# Design review: a nanobody against an alphaproteobacterial Tat pathway signal protein

The target, a Tat pathway signal protein from Alphaproteobacteria, poses a problem of mixed chemistry. Its site puts greasy side chains close to charged groups and exposed loop backbone. Covering a nonpolar surface is generally favorable, but any polar group that loses its water along the way needs a new partner.

Target sequence: MICAAALPLFAVGLCLDREPGAPWVRVQTPGQGPVFVDPTSVRAEGDEKIIRLLDTAETPATSDIYIDLSVNCASPRRAMIVRLTEVKSGKTTEVAPANREPADASDPFMAKLIAFVCDGTPLR

Starting nanobody (VHH): EVQLLESGGGEVQPGGSLRLSCAASGFTFSDYAMSWYRQAPGKQREWVSYIRSSGSTGYAESVKGRFTISRDNAKNTLYLQMSSLRAEDTAVYYCAKFDRDSPFVRSPRLYSVWGQGTLVTVKP

In silico complex, binder last:
């Protein structure tokens, strides 16, 4: 992303356009920041599929997190957060089924992710 | 120290209007997405609306067309204009700060700071 031309030396560490490398695929949609997807992490669990994302923090003081989503490909298709892991500490929080909420299916990123998981549509 | 303080709650007749405010301090307000949530007695906390730093907004289906979220970055204040109020809108309303710029703005587990809440009662 375009950070280097306008940033002082100390502000380079605050540029949130980080590229974590393989296996992560950067997915960015209009009006919001990127999320990184691990396309190799897809695995079946019962009637659902689990996939891991990396949501990078806006500042170095806030930990990046892994987000594990459960995707149900039956109609209506939906995704729910099932686990959060702080990247720096490794602390993992499981989301109990009663506390899970469907992600916003109208969100362009969520639509791309669900299409990838359910249909194999490229993330790009 | 990040603080959020809601105000503007009260009792109102069905069909009435209220405007909620959330005074924010301790962070660069204009850089962050903000949301309103509500919790009726005995129910789970429910997302109501968000507004991103870009000004982009979203609403829960139950409030679309009746509620308008807005922000005044000069006053570090988030607003929720509520009209055509119904009994089912009775709840404690909370504002919340989102520390990320990602599609998970409707996921309450990713919100770091919450206000203490303001009670809205819609009387028969």
């Amino acid at each position: 992303m375009i950070c280097a031309a306008a940033l002082p030396l100390f502000a380079v560490g605050l540029c949130l356009d980080r590229e974590p490398g393989a296996p992560w695929v950067r997915v960015q949609t209009p009006g919001q920041g990127p999320v990184f997807v691990d396309p190799t992490s897809v695995r079946a669990e019962g009637d659902e599929k689990i996939i891991r994302l990396l949501d990078t923090a806006e500042t170095p003081a806030t930990s990046d997190i892994y987000i594990d989503l459960s995707v149900n490909c039956a109609s209506p298709r939906r995704a729910m957060i099932v686990r959060l892991t702080e990247v720096k500490s490794g602390k993992t929080t499981e989301v109990a089924p009663a506390n899970r909420e469907p992600a916003d299916a109208s969100d362009p990123f969520m639509a791309k992710l669900i299409a990838f998981v359910c249909d194999g549509t490229p993330l790009r | 120290e990040v603080q959020l303080l809601e105000s503007g709650g009260g009792e109102v007749q069905p069909g009435g209007s209220l405007r909620l405010s959330c005074a924010a301090s301790g962070f660069t307000f204009s850089d962050y997405a903000m949301s309103w949530y509500r919790q009726a007695p005995g129910k789970q906390r429910e997302w109501v609306s968000y507004i991103r730093s870009s000004g982009s907004t979203g609403y829960a289906e139950s409030v679309k067309g009746r509620f308008t979220i807005s922000r005044d970055n000069a006053k570090n204040t988030l607003y929720l204009q509520m009209s055509s109020l119904r009994a089912e809108d009775t709840a404690v309303y909370y504002c919340a700060k989102f520390d990320r710029d990602s599609p998970f703005v409707r996921s309450p587990r990713l919100y770091s700071v919450w206000g203490q809440g303001t009670l809205v009662t819609v009387k028969p």

All structures and all effects of sequence changes are computed, not measured. Numbering is sequential along each chain, with no antibody scheme. Target residues are always labelled as such, and all others belong to the binder. The starting design, which has no reliable predicted pose, is the first running best.

## 1. P103V/F104Y/R106G

These CDR3 swaps replace a proline, add a hydroxyl to an aromatic ring and remove a positive charge. None of the old residues has contacts that can be trusted. The predicted outcome is a loss of affinity. The variant has no reliable pose either, so contacts cannot explain the loss, and the starting design stays.

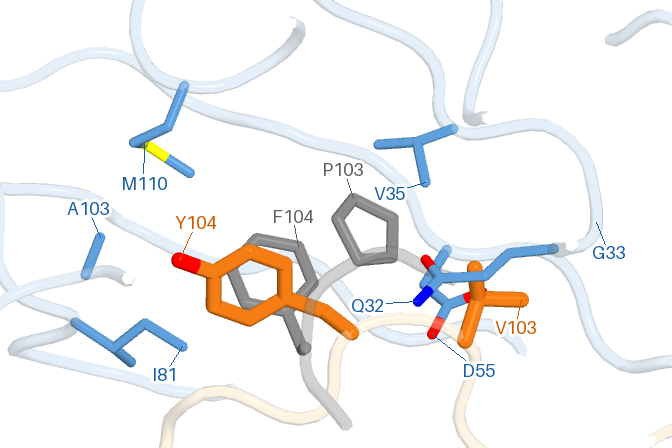
F104Y and P103V near target V35, D55, I81 and M110, with old side chains gray, new ones orange and target residues blue. Only one of the repeated predictions is pictured each time, with dashes for its possible hydrogen bonds; the text follows the consensus of the predictions, so the two can differ.

## 2. R52K/D101I/F104R

CDR2 trades one basic residue for another, while CDR3 exchanges an acid for a hydrophobe and a ring for a cation. The old residues' partners are unknown. With R52K/D101I/F104R, the modelled association seems to deteriorate. Placement remains too uncertain to suggest a cause, and the swaps are dropped.

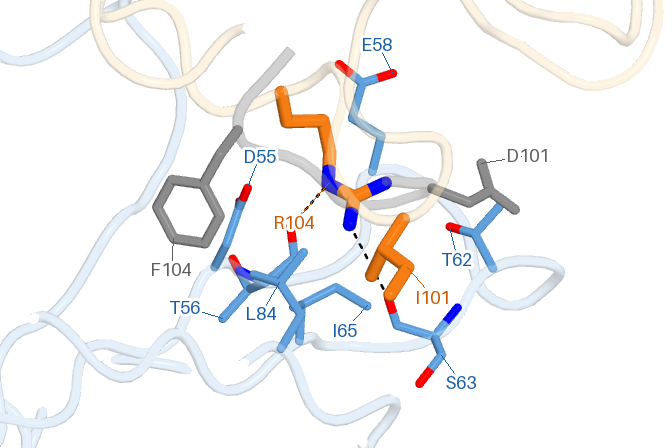
F104R and D101I near target D55, E58, I65 and L84, with the old binder laid onto the new pose.

## 3. S54D

A CDR2 serine with no assignable contacts becomes a negatively charged aspartate. The computed verdict on S54D is an impaired binder. Neither design docks convincingly, so the result says little about the surroundings of this position. The starting design remains the running best.

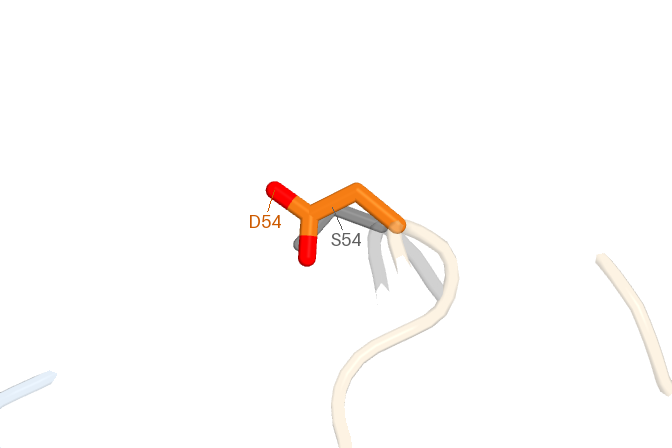
S54D with the old binder laid onto the new pose, and no target residue close enough to draw.

## 4. S56R/D101H/R109I

S56 in CDR2 and D101 and R109 in CDR3, all without known partners, change together. This variant's predicted grip on the target is tighter than before, and it becomes the running best.

A credible pose now appears. R56 hydrogen-bonds to the backbone of target P30, and I109 rests against target L84. H101 lies against target G33, P34 and E58, with hydrogen bonds to target E58 and the backbone of target T56, while its own backbone bonds to target D55. Replacing an acid with a hydrogen-bond donor beside these carboxylates plausibly helps, although no swap can take the credit alone.

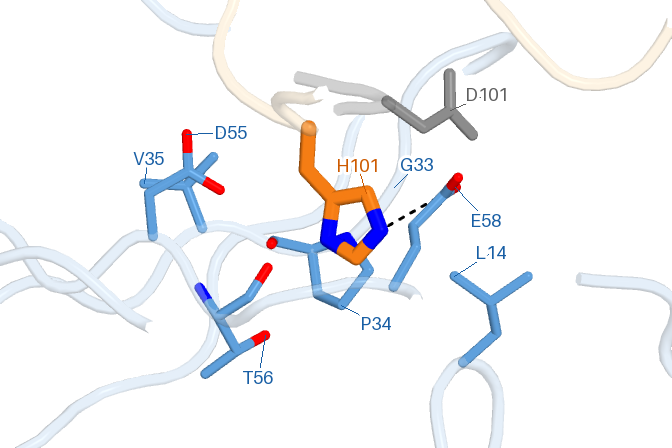
D101H among target G33, P34, D55, T56 and E58.

## 5. H101N/R106P/S107F

In CDR3, H101 sits against target G33, P34 and E58, R106 grazes target E101 and P102, and S107 just reaches target I81. With all three swapped, the design is expected to bind far worse and is set aside. No dependable pose survives. Asparagine may fill the histidine's place poorly, or proline may distort the loop, but these effects cannot be separated.

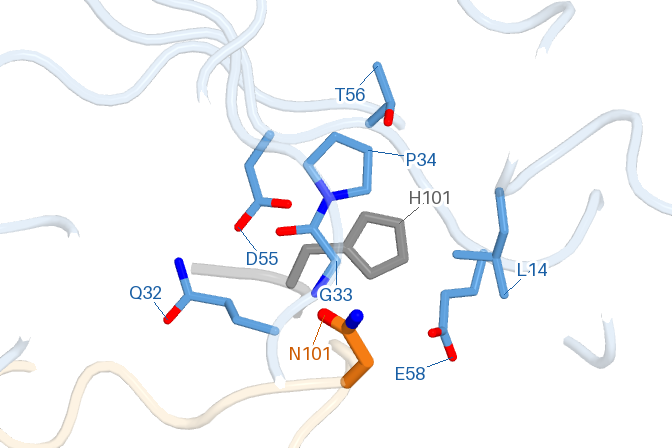
H101N near target G33, P34, D55 and E58, with the variant laid onto the earlier design's pose.

## 6. S53P/S107Y

S53 in CDR2 has no consistent partner, and S107 in CDR3 only brushes target I81. The predicted outcome for S53P/S107Y is a gain of affinity, and both swaps carry forward.

Y107 lies against target I81, R100 and E101 and hydrogen-bonds to the backbones of target I81 and E101. Elsewhere, Y32 meets target E58, while P103 leaves target M110 and F104 leaves target A103. Tyrosine probably fills space that serine cannot reach. P53 still has no lasting contact, but it could contribute by stiffening CDR2.

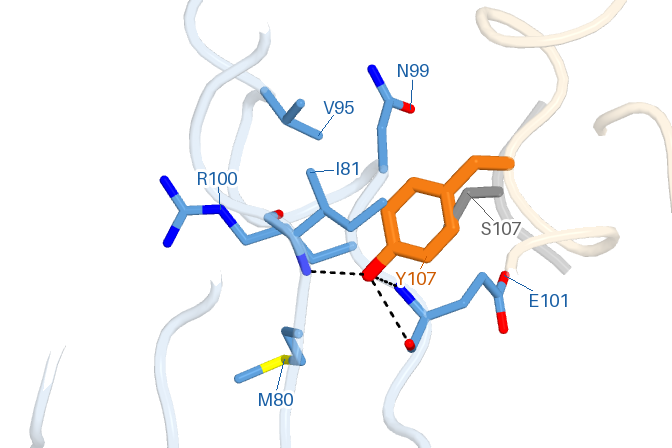
S107Y beside target I81, V95, R100 and E101.

## 7. H101K/L110W

Both swaps fall in CDR3, where H101 bonds to target D55, T56 and E58 and L110 leans on target L84. With H101K/L110W, the computed association seems to deteriorate sharply, and neither is kept. The pose becomes unreliable. A positive charge may be no substitute for the histidine ring, even beside acids, or tryptophan may be too bulky for the leucine's place.

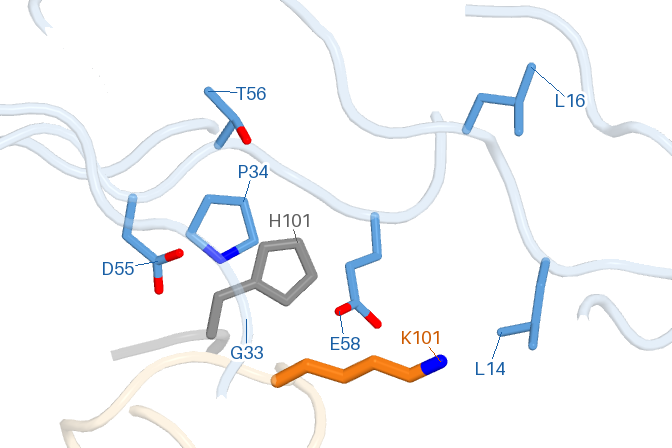
H101K near target G33, P34, D55 and E58.

## 8. F104H

F104 in CDR3 nestles among target L53, I67, L69, I81 and M110, and here it becomes a histidine. The predicted verdict is a severely impaired binder, so phenylalanine stays. This swap alone leaves the nanobody without a trustworthy placement. The pocket is nonpolar, and a smaller, polar ring would probably give up its water there without finding hydrogen-bond partners.

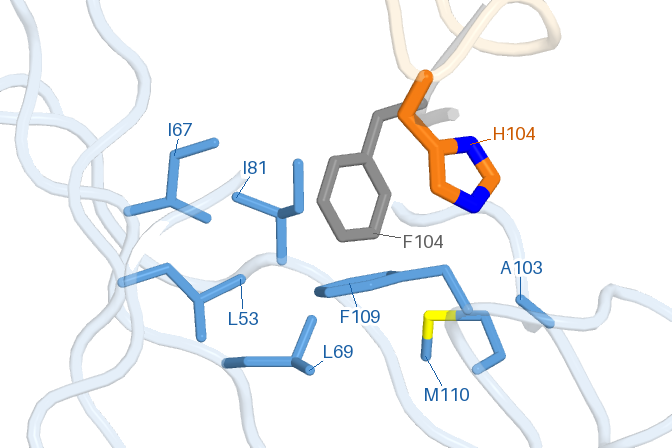
F104H among target L53, I67, L69, I81 and M110, with the variant laid onto the earlier design's pose.

## 9. S54D

The CDR2 swap from variant 3 is applied to the running best, where S54 skims target G31. The variant's modelled grip is far tighter than before, and it becomes the running best.

D54 settles against target G31. R52 gains a hydrogen bond to target Q32 and a salt bridge to target D107, and the H101 backbone also bonds to target Q32. R56 gives up its contact with target G31, and H101 its bond to target T56. Aspartate may act largely by organizing nearby residues such as R52. That could explain the opposite result in the starting design, which has no settled interface to refine.

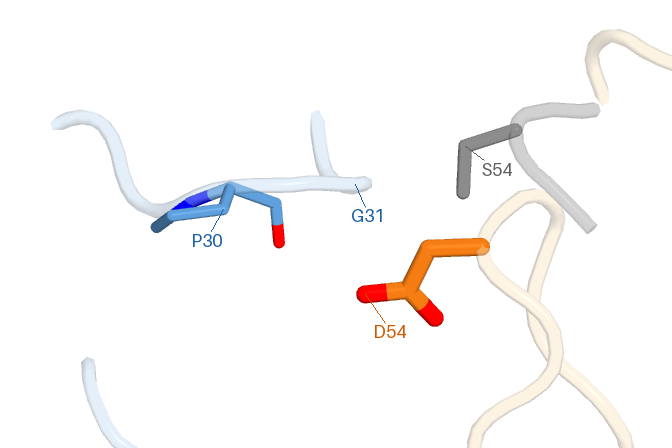
S54D beside target P30 and G31.

## 10. R56S/H101N/V105P

R56 in CDR2 bonds to the backbone of target P30 and touches target P108. In CDR3, H101 bonds to target Q32, P34, D55 and E58, while V105 has no regular partner. This variant is predicted to bind far worse and is discarded. Its pose is uncertain, so the cause could be lost arginine or histidine contacts, a loop strained by proline, or a combination.

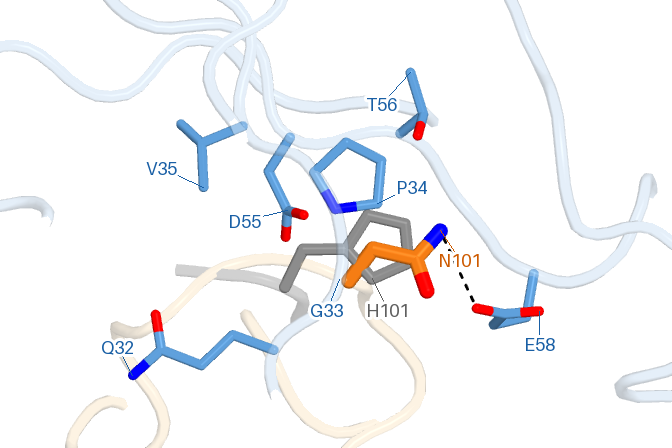
H101N near target Q32, G33, P34, D55 and E58.

## 11. H101N/V105P/R106K

The same swaps at H101 and V105 now accompany a change at R106, which forms a salt bridge from CDR3 to target E101. The predicted outcome is a large loss of affinity, and the running best stands.

N101 keeps the backbone bonds to target Q32 and D55 but no longer engages target E58. K106 touches target E101 without the salt bridge, and P105 finds no steady partner. Among other shifts, Y32 bonds to target E58, D99 comes close to that same acid, and Y107 loses its bond to target I81. Weaker polar pairing and charge repulsion are likely contributors, though no single swap is isolated.

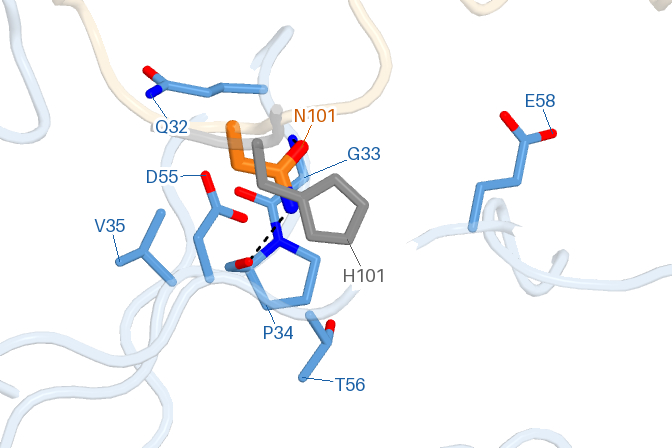
H101N with target Q32, G33, P34, D55 and E58 around it.

## 12. R56S/R100G

R56 in CDR2 contacts target P30 and P108. The binder's R100, in CDR3, lies along target D55 and I65 and bonds to the backbone of target S63. With R56S/R100G, the predicted association deteriorates greatly, so both arginines stay.

S56 has no stable contact, and G100 only grazes target D55 and I65. The pose shifts, with R52 leaving target Q32 and D107 for target E58. One or both arginines probably help hold the binder's orientation.

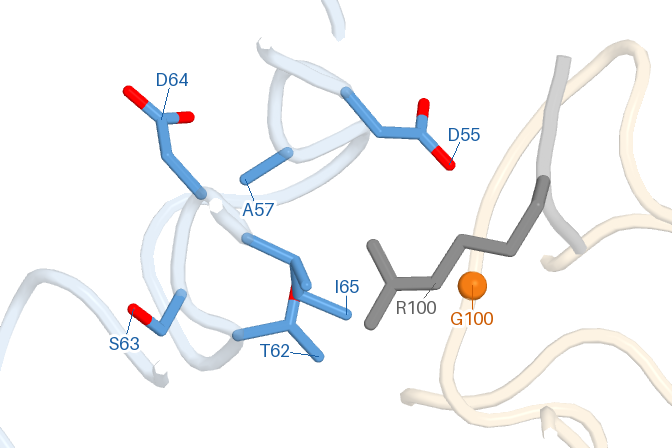
R100G near target D55, S63 and I65.

## 13. R52K/Y107F

R52 in CDR2 pairs with target Q32 and D107, and Y107 in CDR3 bonds to the backbones of target I81 and E101. Each becomes its closest chemical relative. The computed verdict is a strongly impaired binder, and the swaps are dropped.

K52 keeps the salt bridge to target D107 but loses target Q32. F107 lies against target I81, L84 and V95 without the tyrosine's hydrogen bonds. Charge and aromaticity are preserved, so lost hydrogen bonding at either or both positions is the likely cost.

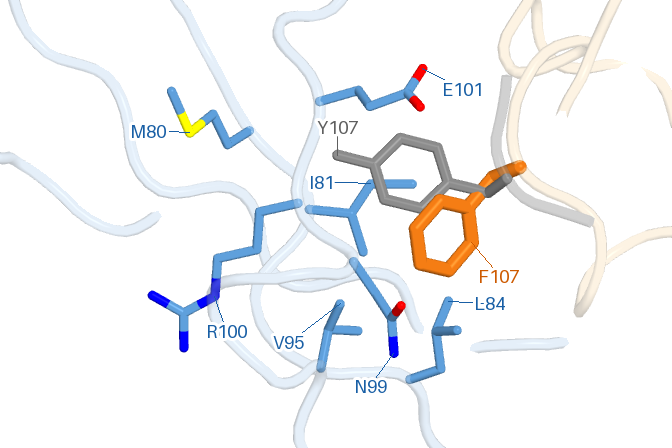
Y107F among target I81, L84, V95 and E101.

## 14. R100G

This swap alone removes the CDR3 side chain at position 100, where arginine contacts target D55, S63 and I65. The variant's expected grip is far looser than before, and it is not kept.

Glycine hardly reaches the target, and the pose shifts much as in variant 12, with R52 again moving to target E58. R100G is therefore enough to cause a large predicted loss without R56S. The arginine probably braces the loop against the target, and glycine may also make the loop too flexible.

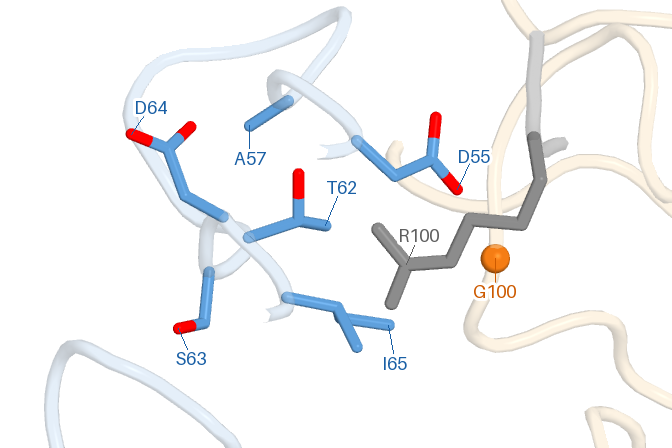
R100G beside target D55, T62, S63 and I65.

## 15. R106Y/Y107N

In CDR3, R106 pairs with target E101, and Y107 spans target I81, R100 and E101. With both swapped, the design is predicted to bind much worse, leaving the running best unchanged.

Y106 bonds to the backbones of target P102 and A103, but the salt bridge is gone. N107 retains only a contact with target I81, and P103 loses touch with target D107. A tyrosine one position earlier apparently cannot make up for what the original pair provides.

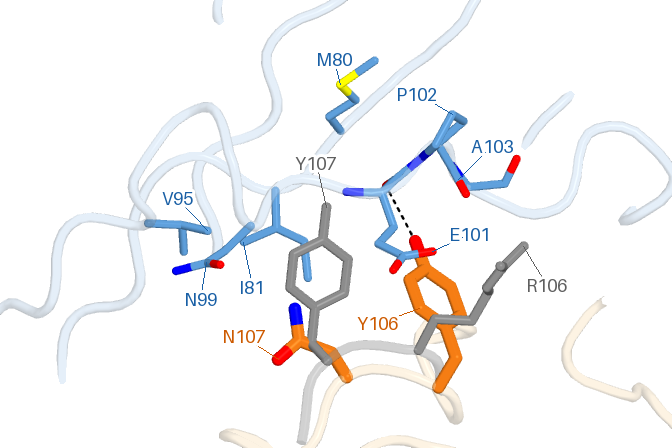
Y107N and R106Y near target I81, E101, P102 and A103.

## 16. D99K

This swap reverses the charge of a CDR3 residue that only brushes target T62. The predicted outcome is a large loss of affinity, and D99 stays. The variant cannot be placed with confidence. So faint a contact does not explain the result, though the aspartate may support the shape of CDR3 itself.

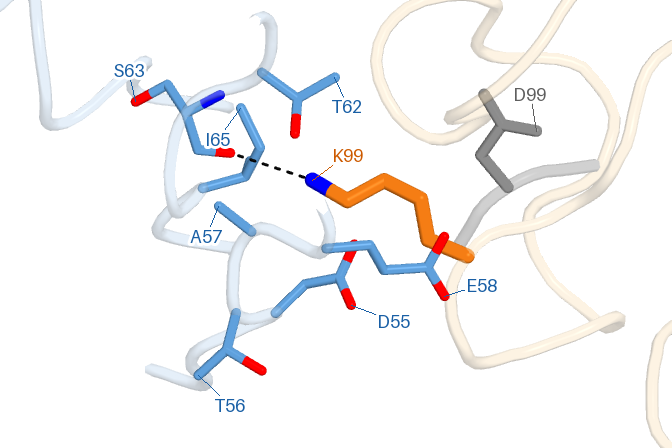
D99K near target D55, E58 and T62.

## 17. D54L/S102I

Two polar residues become hydrophobic. D54 in CDR2 rests on target G31, and S102 in CDR3 bonds to target D55 through both backbone and side chain. With D54L/S102I, the modelled association seems to deteriorate steeply, and the swaps are rejected.

The pose shifts. I102 reaches target V35 and I67 but loses the bonds to target D55, L54 has no lasting contact, and R52 loses its bond to target Q32. The added nonpolar contact probably fails to repay the broken polar network, although either swap could be responsible.

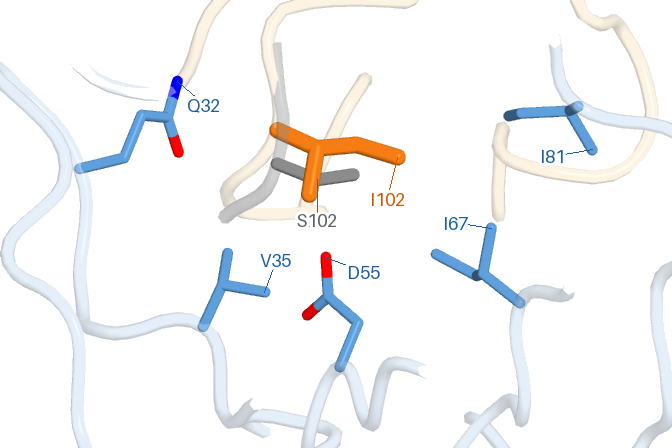
S102I among target V35, D55 and I67.

## What this target wants from a binder

The best design overall is variant 9, which carries S53P/S54D/S56R/D101H/S107Y/R109I. It has a confidently modelled interface and is predicted to bind far better than the start.

Final sequence: EVQLLESGGGEVQPGGSLRLSCAASGFTFSDYAMSWYRQAPGKQREWVSYIRPDGRTGYAESVKGRFTISRDNAKNTLYLQMSSLRAEDTAVYYCAKFDRHSPFVRYPILYSVWGQGTLVTVKP

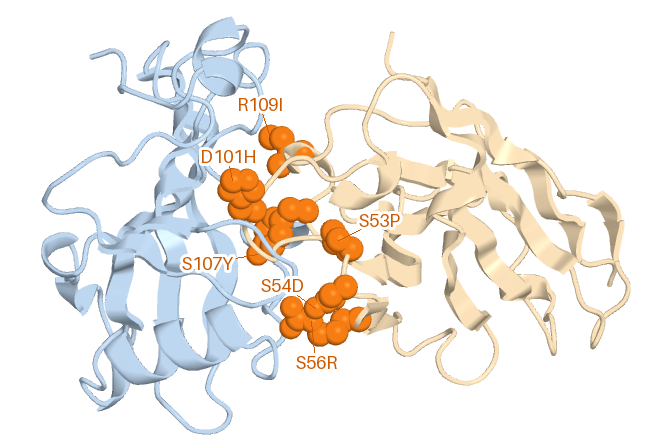
The whole final complex, with the target pale blue, the binder pale orange and side chains that differ from the start as orange spheres.

The predictions favor a nonpolar anchor surrounded by specific polar contacts, mostly from CDR3. Single swaps give the firmest evidence. They support phenylalanine at 104 in the pocket of target L53, I67, L69, I81 and M110, and arginine at 100 along target D55 and I65. They also support aspartate over lysine at 99 and, once the pose is established, aspartate at 54 beside target G31.

Combined swaps point less directly to histidine at 101 and serine at 102 as partners for target E58 and D55. They also favor tyrosine at 107 to reach target backbone, and arginines at 52 and 106 to pair with target D107 and E101. In the model, R56 and P103 add further contacts, while I109 and L110 cover target L84.

The predictions argue against a polar ring in the pocket, glycine at 100 and charge reversal at 99. Variants that give up hydrogen bonds also fare poorly, even when the swaps look conservative or add hydrophobic contact. A swap that fails before a pose is established can still be worth testing again afterwards.